User: The target is a SnoaL-like domain-containing protein from Flavobacteriales: MIQSVNGEVNNATLIQSVMSAYCRRLDLQQWEDWRFLMSDDATFEFENVEGQRIAYFNDPTEFIKVCIDHLKDTVTVHHLHNSEILSMDEGSAEVVWAMEDRLYFSKTDSREESYFHGYGHYHISFVKNTEKWLISKLKLKRVRMEQQ

The starting binder is a nanobody: QVQLQESGGGLVQAGGSLRLSCAASGRIFINYVIGWFRQAPGKEREFVAAILLANDDTKYVDSVKGRFTISRDNSKNTVYLEMNSLKPEDTAVYYCGATYSMYDAWDNERLYKYWGQGTQVTVSS

The two are predicted to dock like this:
Amino acid sequence: MIQSVNGEVNNATLIQSVMSAYCRRLDLQQWEDWRFLMSDDATFEFENVEGQRIAYFNDPTEFIKVCIDHLKDTVTVHHLHNSEILSMDEGSAEVVWAMEDRLYFSKTDSREESYFHGYGHYHISFVKNTEKWLISKLKLKRVRMEQQ
Amino acid sequence: QVQLQESGGGLVQAGGSLRLSCAASGRIFINYVIGWFRQAPGKEREFVAAILLANDDTKYVDSVKGRFTISRDNSKNTVYLEMNSLKPEDTAVYYCGATYSMYDAWDNERLYKYWGQGTQVTVSS
Repeated sequence: MIQSVNGEVNNATLIQSVMSAYCRRLDLQQWEDWRFLMSDDATFEFENVEGQRIAYFNDPTEFIKVCIDHLKDTVTVHHLHNSEILSMDEGSAEVVWAMEDRLYFSKTDSREESYFHGYGHYHISFVKNTEKWLISKLKLKRVRMEQQ
Repeated sequence: QVQLQESGGGLVQAGGSLRLSCAASGRIFINYVIGWFRQAPGKEREFVAAILLANDDTKYVDSVKGRFTISRDNSKNTVYLEMNSLKPEDTAVYYCGATYSMYDAWDNERLYKYWGQGTQVTVSS
């Protein structure tokens, strides 16, 4: 059954919606609305294909400032794919998504190729605050990165 | 925002040495990569060397391995390119640039968002 028995949206569906909004708001560069998906103490970690940490942020404001700066004049496309719930209780969850992203220059000429195309897994920790699920930890483990 | 300024270029005899400096100012995040690129007349800009500020990991183009060393001085927000055993084919304008490490694409000039003005290196035979 897709709908809940008594009309409530289940936690797995709400969490999927948070990560869908994460990708859409990032691609639309809706930075303030993007921030609302993150807990105040959220951390963000990026590992290369060798499993080495290449970036780490322990402050959502700092992470967003870096993204604003880096993605200026860039069009991004972030797609989530299959997910795996590793754990879930009333107030926390751990979920992994397969994902890919592409970065394009935002020039008006006929450039069709991305200058970056990456594949990996988002390992996301969630906490529930009142009635909202928030990202408390995001780790991107790269599997493949291609560039022009 | 980051501002970058190169210095240390000049004229040198083949076999000689130079040290280039890239002074970074503004907001410097530990997640930056600082890279050196060069452009000879009539050629495209090519990658030379880069360093990740978070852990000092480095990358070099094959043609400079063993001759060039990239390093940094934490107290000065300055990245250095030590160039030894210089050859006439090293003649170029050298640029430093900055990118974010999240994409692990240190040799891709298209990911570099900030650039200095360049410093000329001329190697005479």

Where do they meet?

Reply: The site spans target strand residues, including F46, I54 to F57, Y115 and F116, a helical stretch with V66, D69 and H70, and nearby loops. The binder starts out touching it through CDR1 and CDR3. Numbering is sequential along each chain, not an antibody scheme. All structures and binding outcomes here are computed, not measured.

User: Is the S101R design going to bind the target worse?

Reply: Yes, it is predicted to bind worse than the start, which remains the incumbent, or best design so far. In CDR3, binder S101 hydrogen-bonds to the backbone of target I54. Arginine only rests against that residue, and the hydrogen bonds from binder N31 to the target Y56 backbone and from binder Y100 to target D69 disappear.

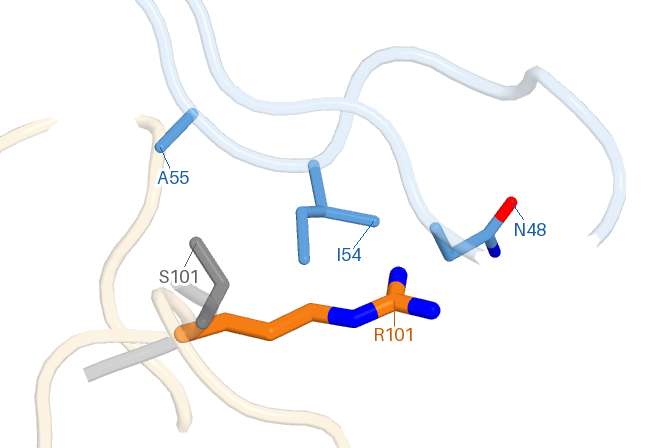
S101R beside target N48, I54 and A55, with the old side chain gray, the new one orange and target residues blue. Only one of the repeated predictions is pictured each time, with dashes for its possible hydrogen bonds; some don't hold up in repeat predictions, and the text doesn't count them.

User: Suppose someone swaps in Y32N and S101Y. Is that an upgrade?

Reply: No, more of a wash in the prediction, so the incumbent stays. Binder position 32, in CDR1, loses its faint touch on target D69, and the new tyrosine trades serine's hydrogen bond for packing on target I54. The pose shifts: binder F29 reaches target F57 while binder N31 and M102 leave it.

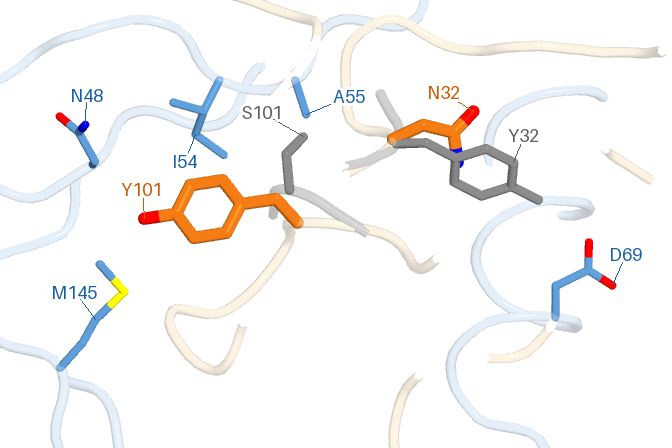
S101Y and Y32N with target N48, I54, A55, D69 and M145.

User: Assess whether S101I damages binding.

Reply: It does; predicted binding suffers. Isoleucine lies against target I54 and A55 but has no hydroxyl to bond with the backbone. Binder N31 also loses hold of target A55 and Y56, perhaps crowded by the branched side chain.

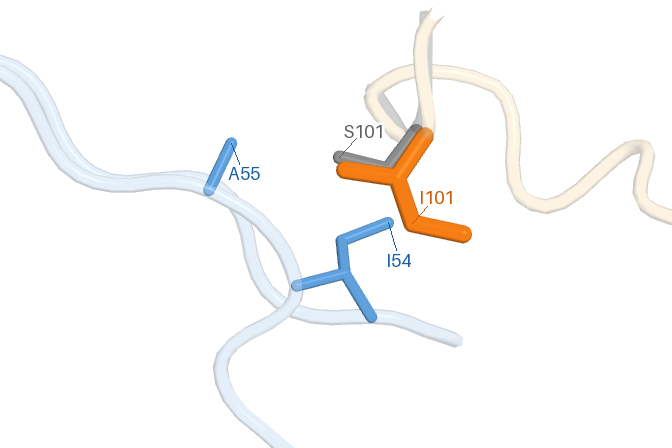
S101I with target I54 and A55.

User: Should I expect S101Y alone to leave binding intact, or change it?

Reply: Expect a large change for the worse. Packing on target I54 again replaces the hydrogen bond, and binder N31 and M102 leave target F57. Since the paired design comes out about even, Y32N seems to offset this mutation, possibly by letting the binder settle differently.

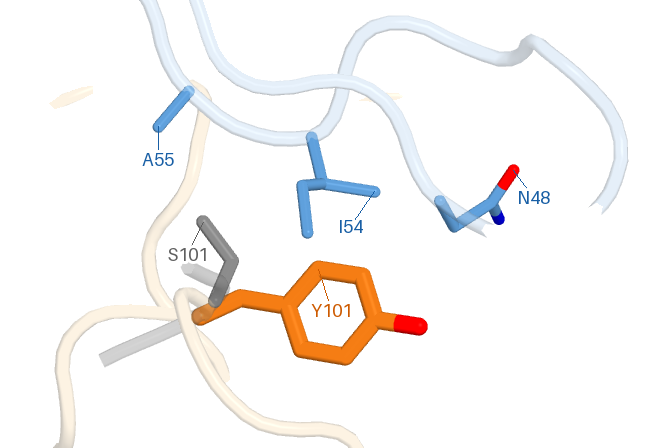
S101Y with target N48, I54 and A55.

User: Does S101D reduce how well the binder holds on?

Reply: Yes, the predicted hold is greatly reduced. No reliable pose emerges, so contacts cannot explain it. One possibility is that aspartate, though small, puts a charge where serine's neutral hydroxyl meets the target I54 backbone.

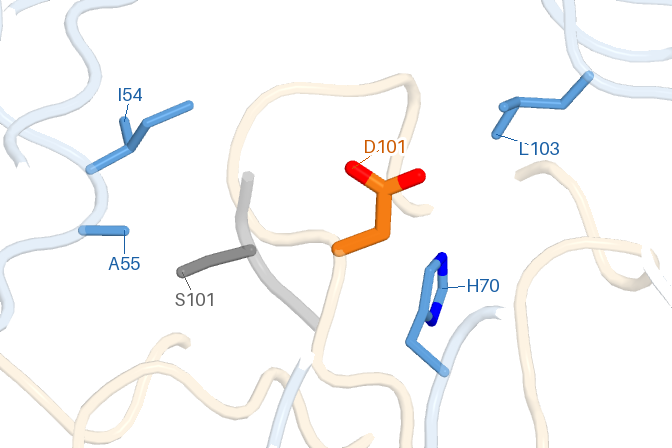
S101D laid onto the incumbent's pose, with target I54, A55, H70 and L103.

User: Suppose D104W and Y114N are present. Is this a poorer binder?

Reply: Yes, a poorer one, as modelled. Tryptophan keeps binder D104's contacts with target N48, I54 and M145, adds target F116 and removes a negative charge near target E50. Further along CDR3, asparagine gives up binder Y114's packing and hydrogen bond with target D69. That loss may outweigh the gains, but neither mutation is isolated.

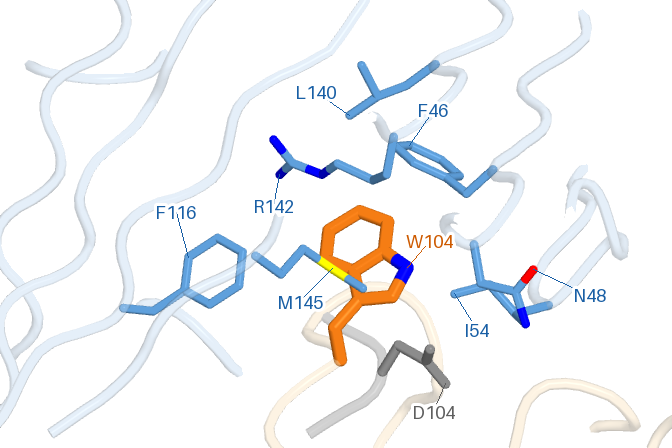
D104W with target F46, N48, I54, F116, L140, R142 and M145.

User: Is the S101L design going to bind worse?

Reply: Yes, worse by prediction. Leucine touches target I54 without the backbone hydrogen bond, and binder Y100 lets go of target D69. Hydrophobic contact appears a poor substitute for serine's polar one.

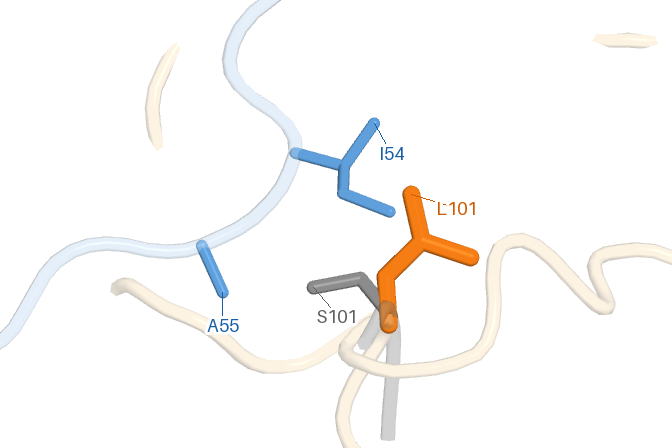
S101L with target I54 and A55.

User: Would swapping in Y103G be an upgrade?

Reply: No, a predicted downgrade. Binder Y103, in CDR3, sets its ring against target H70, L103 and F116, whereas glycine only grazes target I54 and M145. Removing the ring probably leaves that patch unfilled and may loosen the loop.

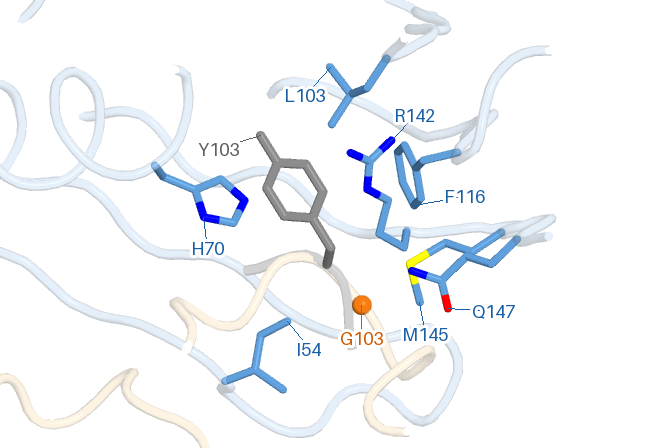
Y103G with target I54, H70, L103, F116, R142, M145 and Q147.

User: Assess whether D104R damages binding.

Reply: It does; computed binding suffers badly. Binder D104 sits near the like-charged target E50, so reversing the charge looks attractive, yet the design has no dependable pose to interpret. Arginine may fit poorly among target N48, I54 and M145, though that is conjecture.

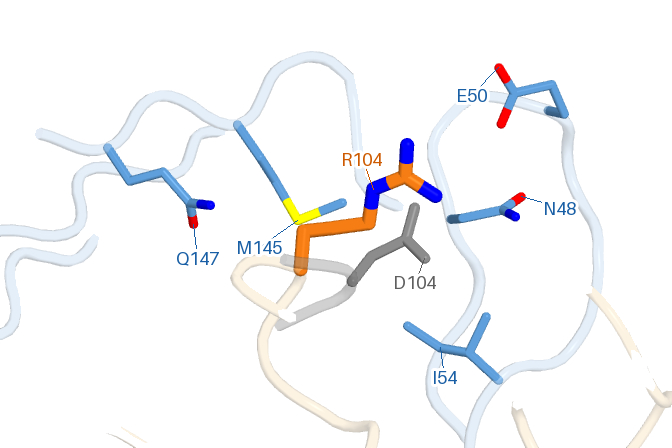
D104R with target N48, E50, I54, M145 and Q147.

User: Should I expect S101F to leave binding intact, or change it?

Reply: Expect a change for the worse. Phenylalanine loses the bond to target I54 and finds no stable contact of its own. Binder Y100 moves from target D69 to target A55 and F57, and binder Y103 leaves target H70, suggesting that the bulk disturbs the loop.

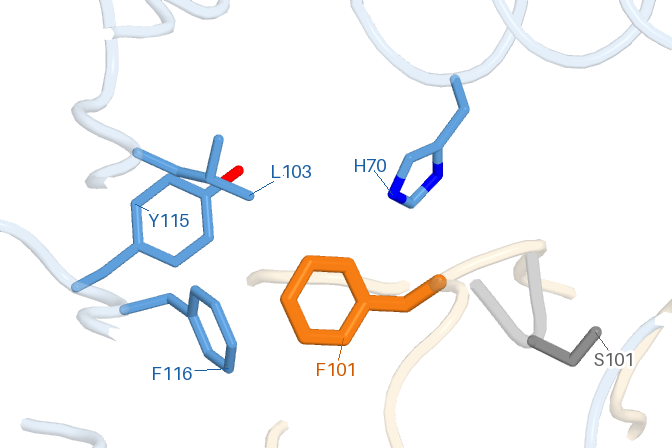
S101F, with the old binder laid onto the new pose, near target H70, L103, Y115 and F116.

User: Does D57S weaken the binder's hold?

Reply: No, the predicted hold becomes firmer, and this design becomes the incumbent. Binder position 57, in CDR2, has no lasting target contact before or after. The bond from binder N31 to target Y56 even drops out, so the contacts do not explain the gain.

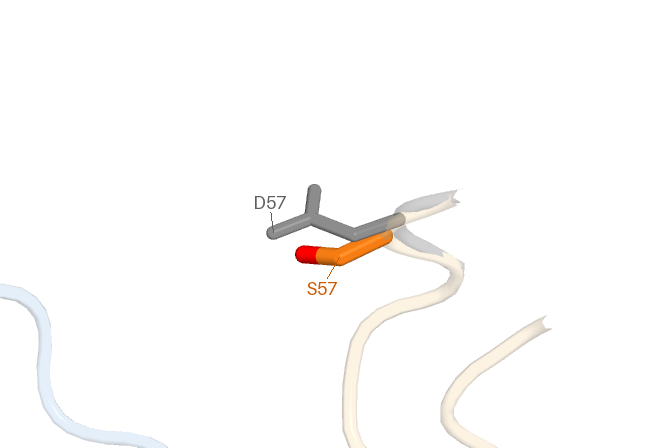
D57S, with no target residue close enough to draw.

User: Suppose M102L is added to that incumbent. Does it become a poorer binder?

Reply: Yes, a poorer one in the prediction. Binder M102, in CDR3, touches target F46 and F57, but leucine keeps only F46. Binder D104 also leaves target N48 and I54. Methionine's longer, flexible chain probably spans these aromatic rings better.

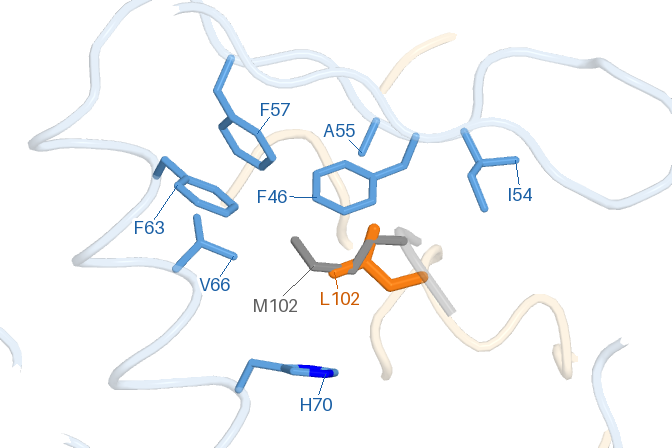
M102L with target F46, I54, A55, F57, F63, V66 and H70.

User: Is a design with Y32P and Y100R going to bind worse?

Reply: Yes, far worse, as computed. Proline loses binder Y32's light touch on target D69. Binder Y100 lies against target V66 and H70; arginine instead meets target F57 and V66, forms a salt bridge with target E62 and bonds through its backbone to target H70. But the pose shifts, and binder S101 loses its bond to target I54. Either mutation could be responsible.

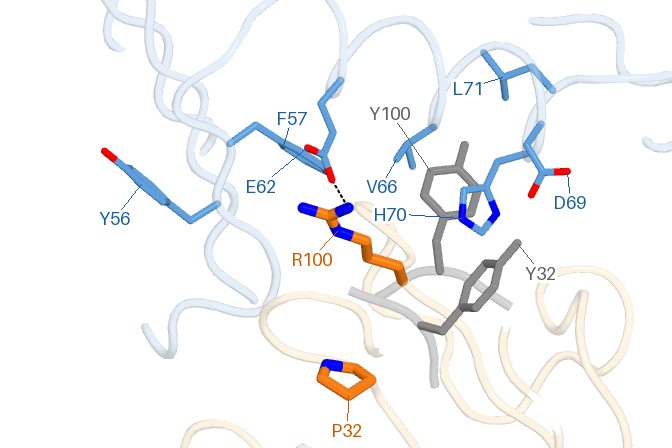
Y100R and Y32P with target Y56, F57, E62, V66, D69, H70 and L71.

User: Suppose someone swaps in N31S. Is that an upgrade?

Reply: No, a modelled downgrade. This CDR1 residue goes from touching target F57 to touching target A55, while binder N108 and R110 lose contact with target Y115. Serine may be too short to reach the F57 ring.

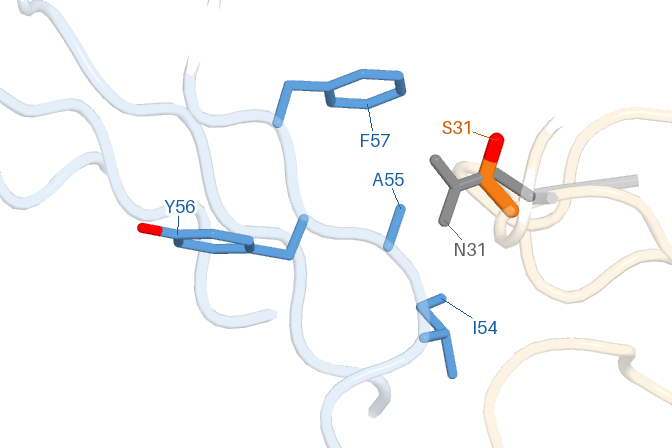
N31S with target I54, A55, Y56 and F57.

User: Assess whether L111A damages binding.

Reply: It does; predicted binding suffers. Binder L111, in CDR3, nestles against target Y115 and F116, while alanine merely brushes Y115. Binder K113 also comes off target H70. A methyl group seems too small to cover this aromatic surface.

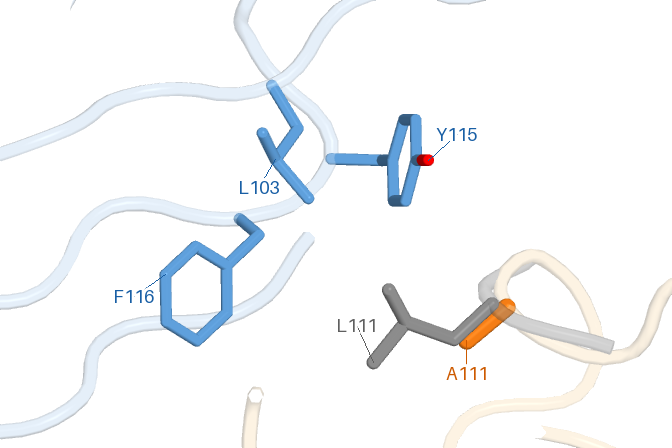
L111A with target L103, Y115 and F116.

User: Should I expect L52I to leave binding intact, or change it?

Reply: Expect a change for the better, so L52I joins D57S in the incumbent. In CDR2, leucine hardly reaches target I54, but isoleucine packs against it, as binder A54 now does too. Binder N55 and N31 gain hydrogen bonds to the backbone of target R53 and Y56, respectively. Branching nearer the main chain may seat CDR2 better along this strand.

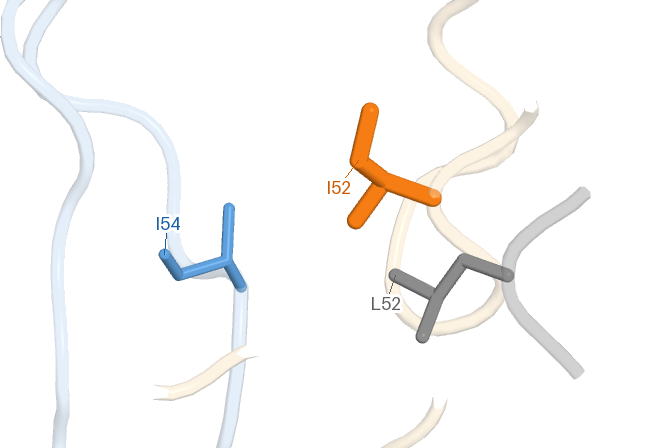
L52I with target I54.

User: Does L111S reduce the binder's hold?

Reply: Yes, the computed hold is reduced. Serine only skims target H70 and Y115, giving up leucine's packing on target Y115 and F116. Binder M102 also loses target F57 and V66. As with alanine, lost hydrophobic bulk is the likely cause.

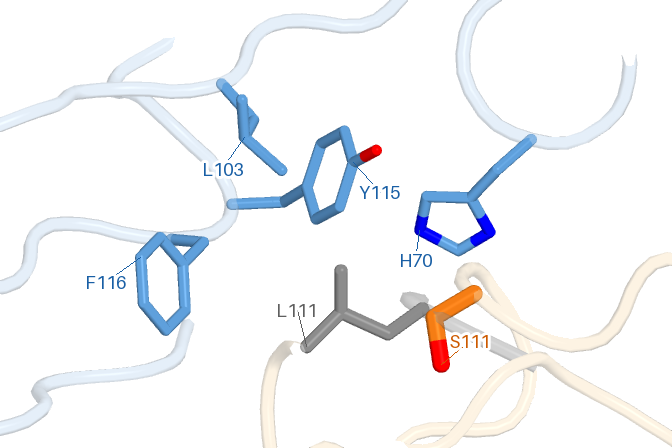
L111S with target H70, L103, Y115 and F116.

User: Suppose A54M and N108F are present. Is the binder poorer?

Reply: No, it is predicted to be better, and both mutations enter the incumbent. In CDR2, alanine touches only target I54, whereas methionine extends along target R53 to Y56. In CDR3, phenylalanine exchanges a hydrogen bond to the target Y115 backbone for packing on target F105, Y115, F116 and Q147. Binder L111 moves from target Y115 to F105. Both mutations plausibly bury more surface, but their contributions cannot be separated.

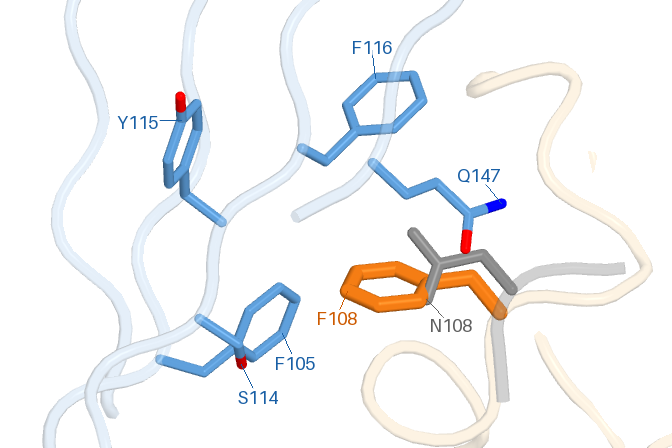
N108F with target F105, S114, Y115, F116 and Q147.

User: Which design is best overall?

Reply: The one carrying L52I, A54M, D57S and N108F. It has a confidently modelled interface and is predicted to bind far better than the start: QVQLQESGGGLVQAGGSLRLSCAASGRIFINYVIGWFRQAPGKEREFVAAIILMNDSTKYVDSVKGRFTISRDNSKNTVYLEMNSLKPEDTAVYYCGATYSMYDAWDFERLYKYWGQGTQVTVSS

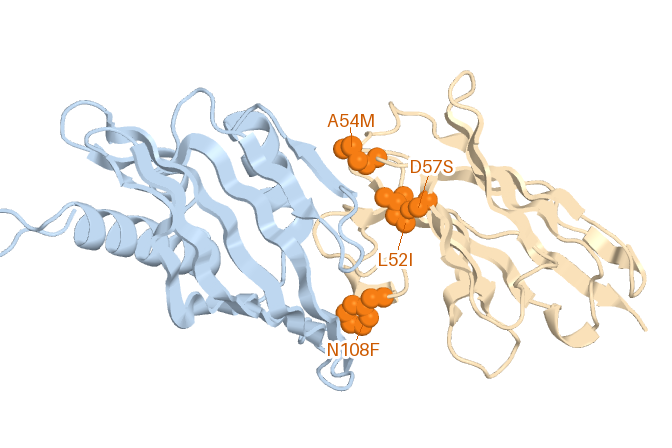
The whole final complex, target pale blue and binder pale orange, with side chains that differ from the start as orange spheres.

User: What does this target want from a binder?

Reply: The predictions favor keeping the centre of CDR3: a small, neutral serine at binder 101 bonded to the target I54 backbone, a flexible methionine at 102 against target F46 and F57, and an aromatic ring at 103 against target H70, L103 and F116. They also favor asparagine over serine at binder 31 and leucine's bulk at 111. Binder Y100 and Y114 bond to target D69, though the evidence for keeping them comes from paired mutations.

Around that centre, the predictions favor hydrophobic packing: isoleucine at binder 52 on target I54 and, as a pair, methionine at binder 54 along the same strand and phenylalanine at binder 108 among the target's aromatic rings. Serine is preferred to aspartate at binder 57, for no evident reason. They disfavor bulk or charge at binder 101, leucine at 102, arginine at 104, and stripping down the side chains at 103 or 111.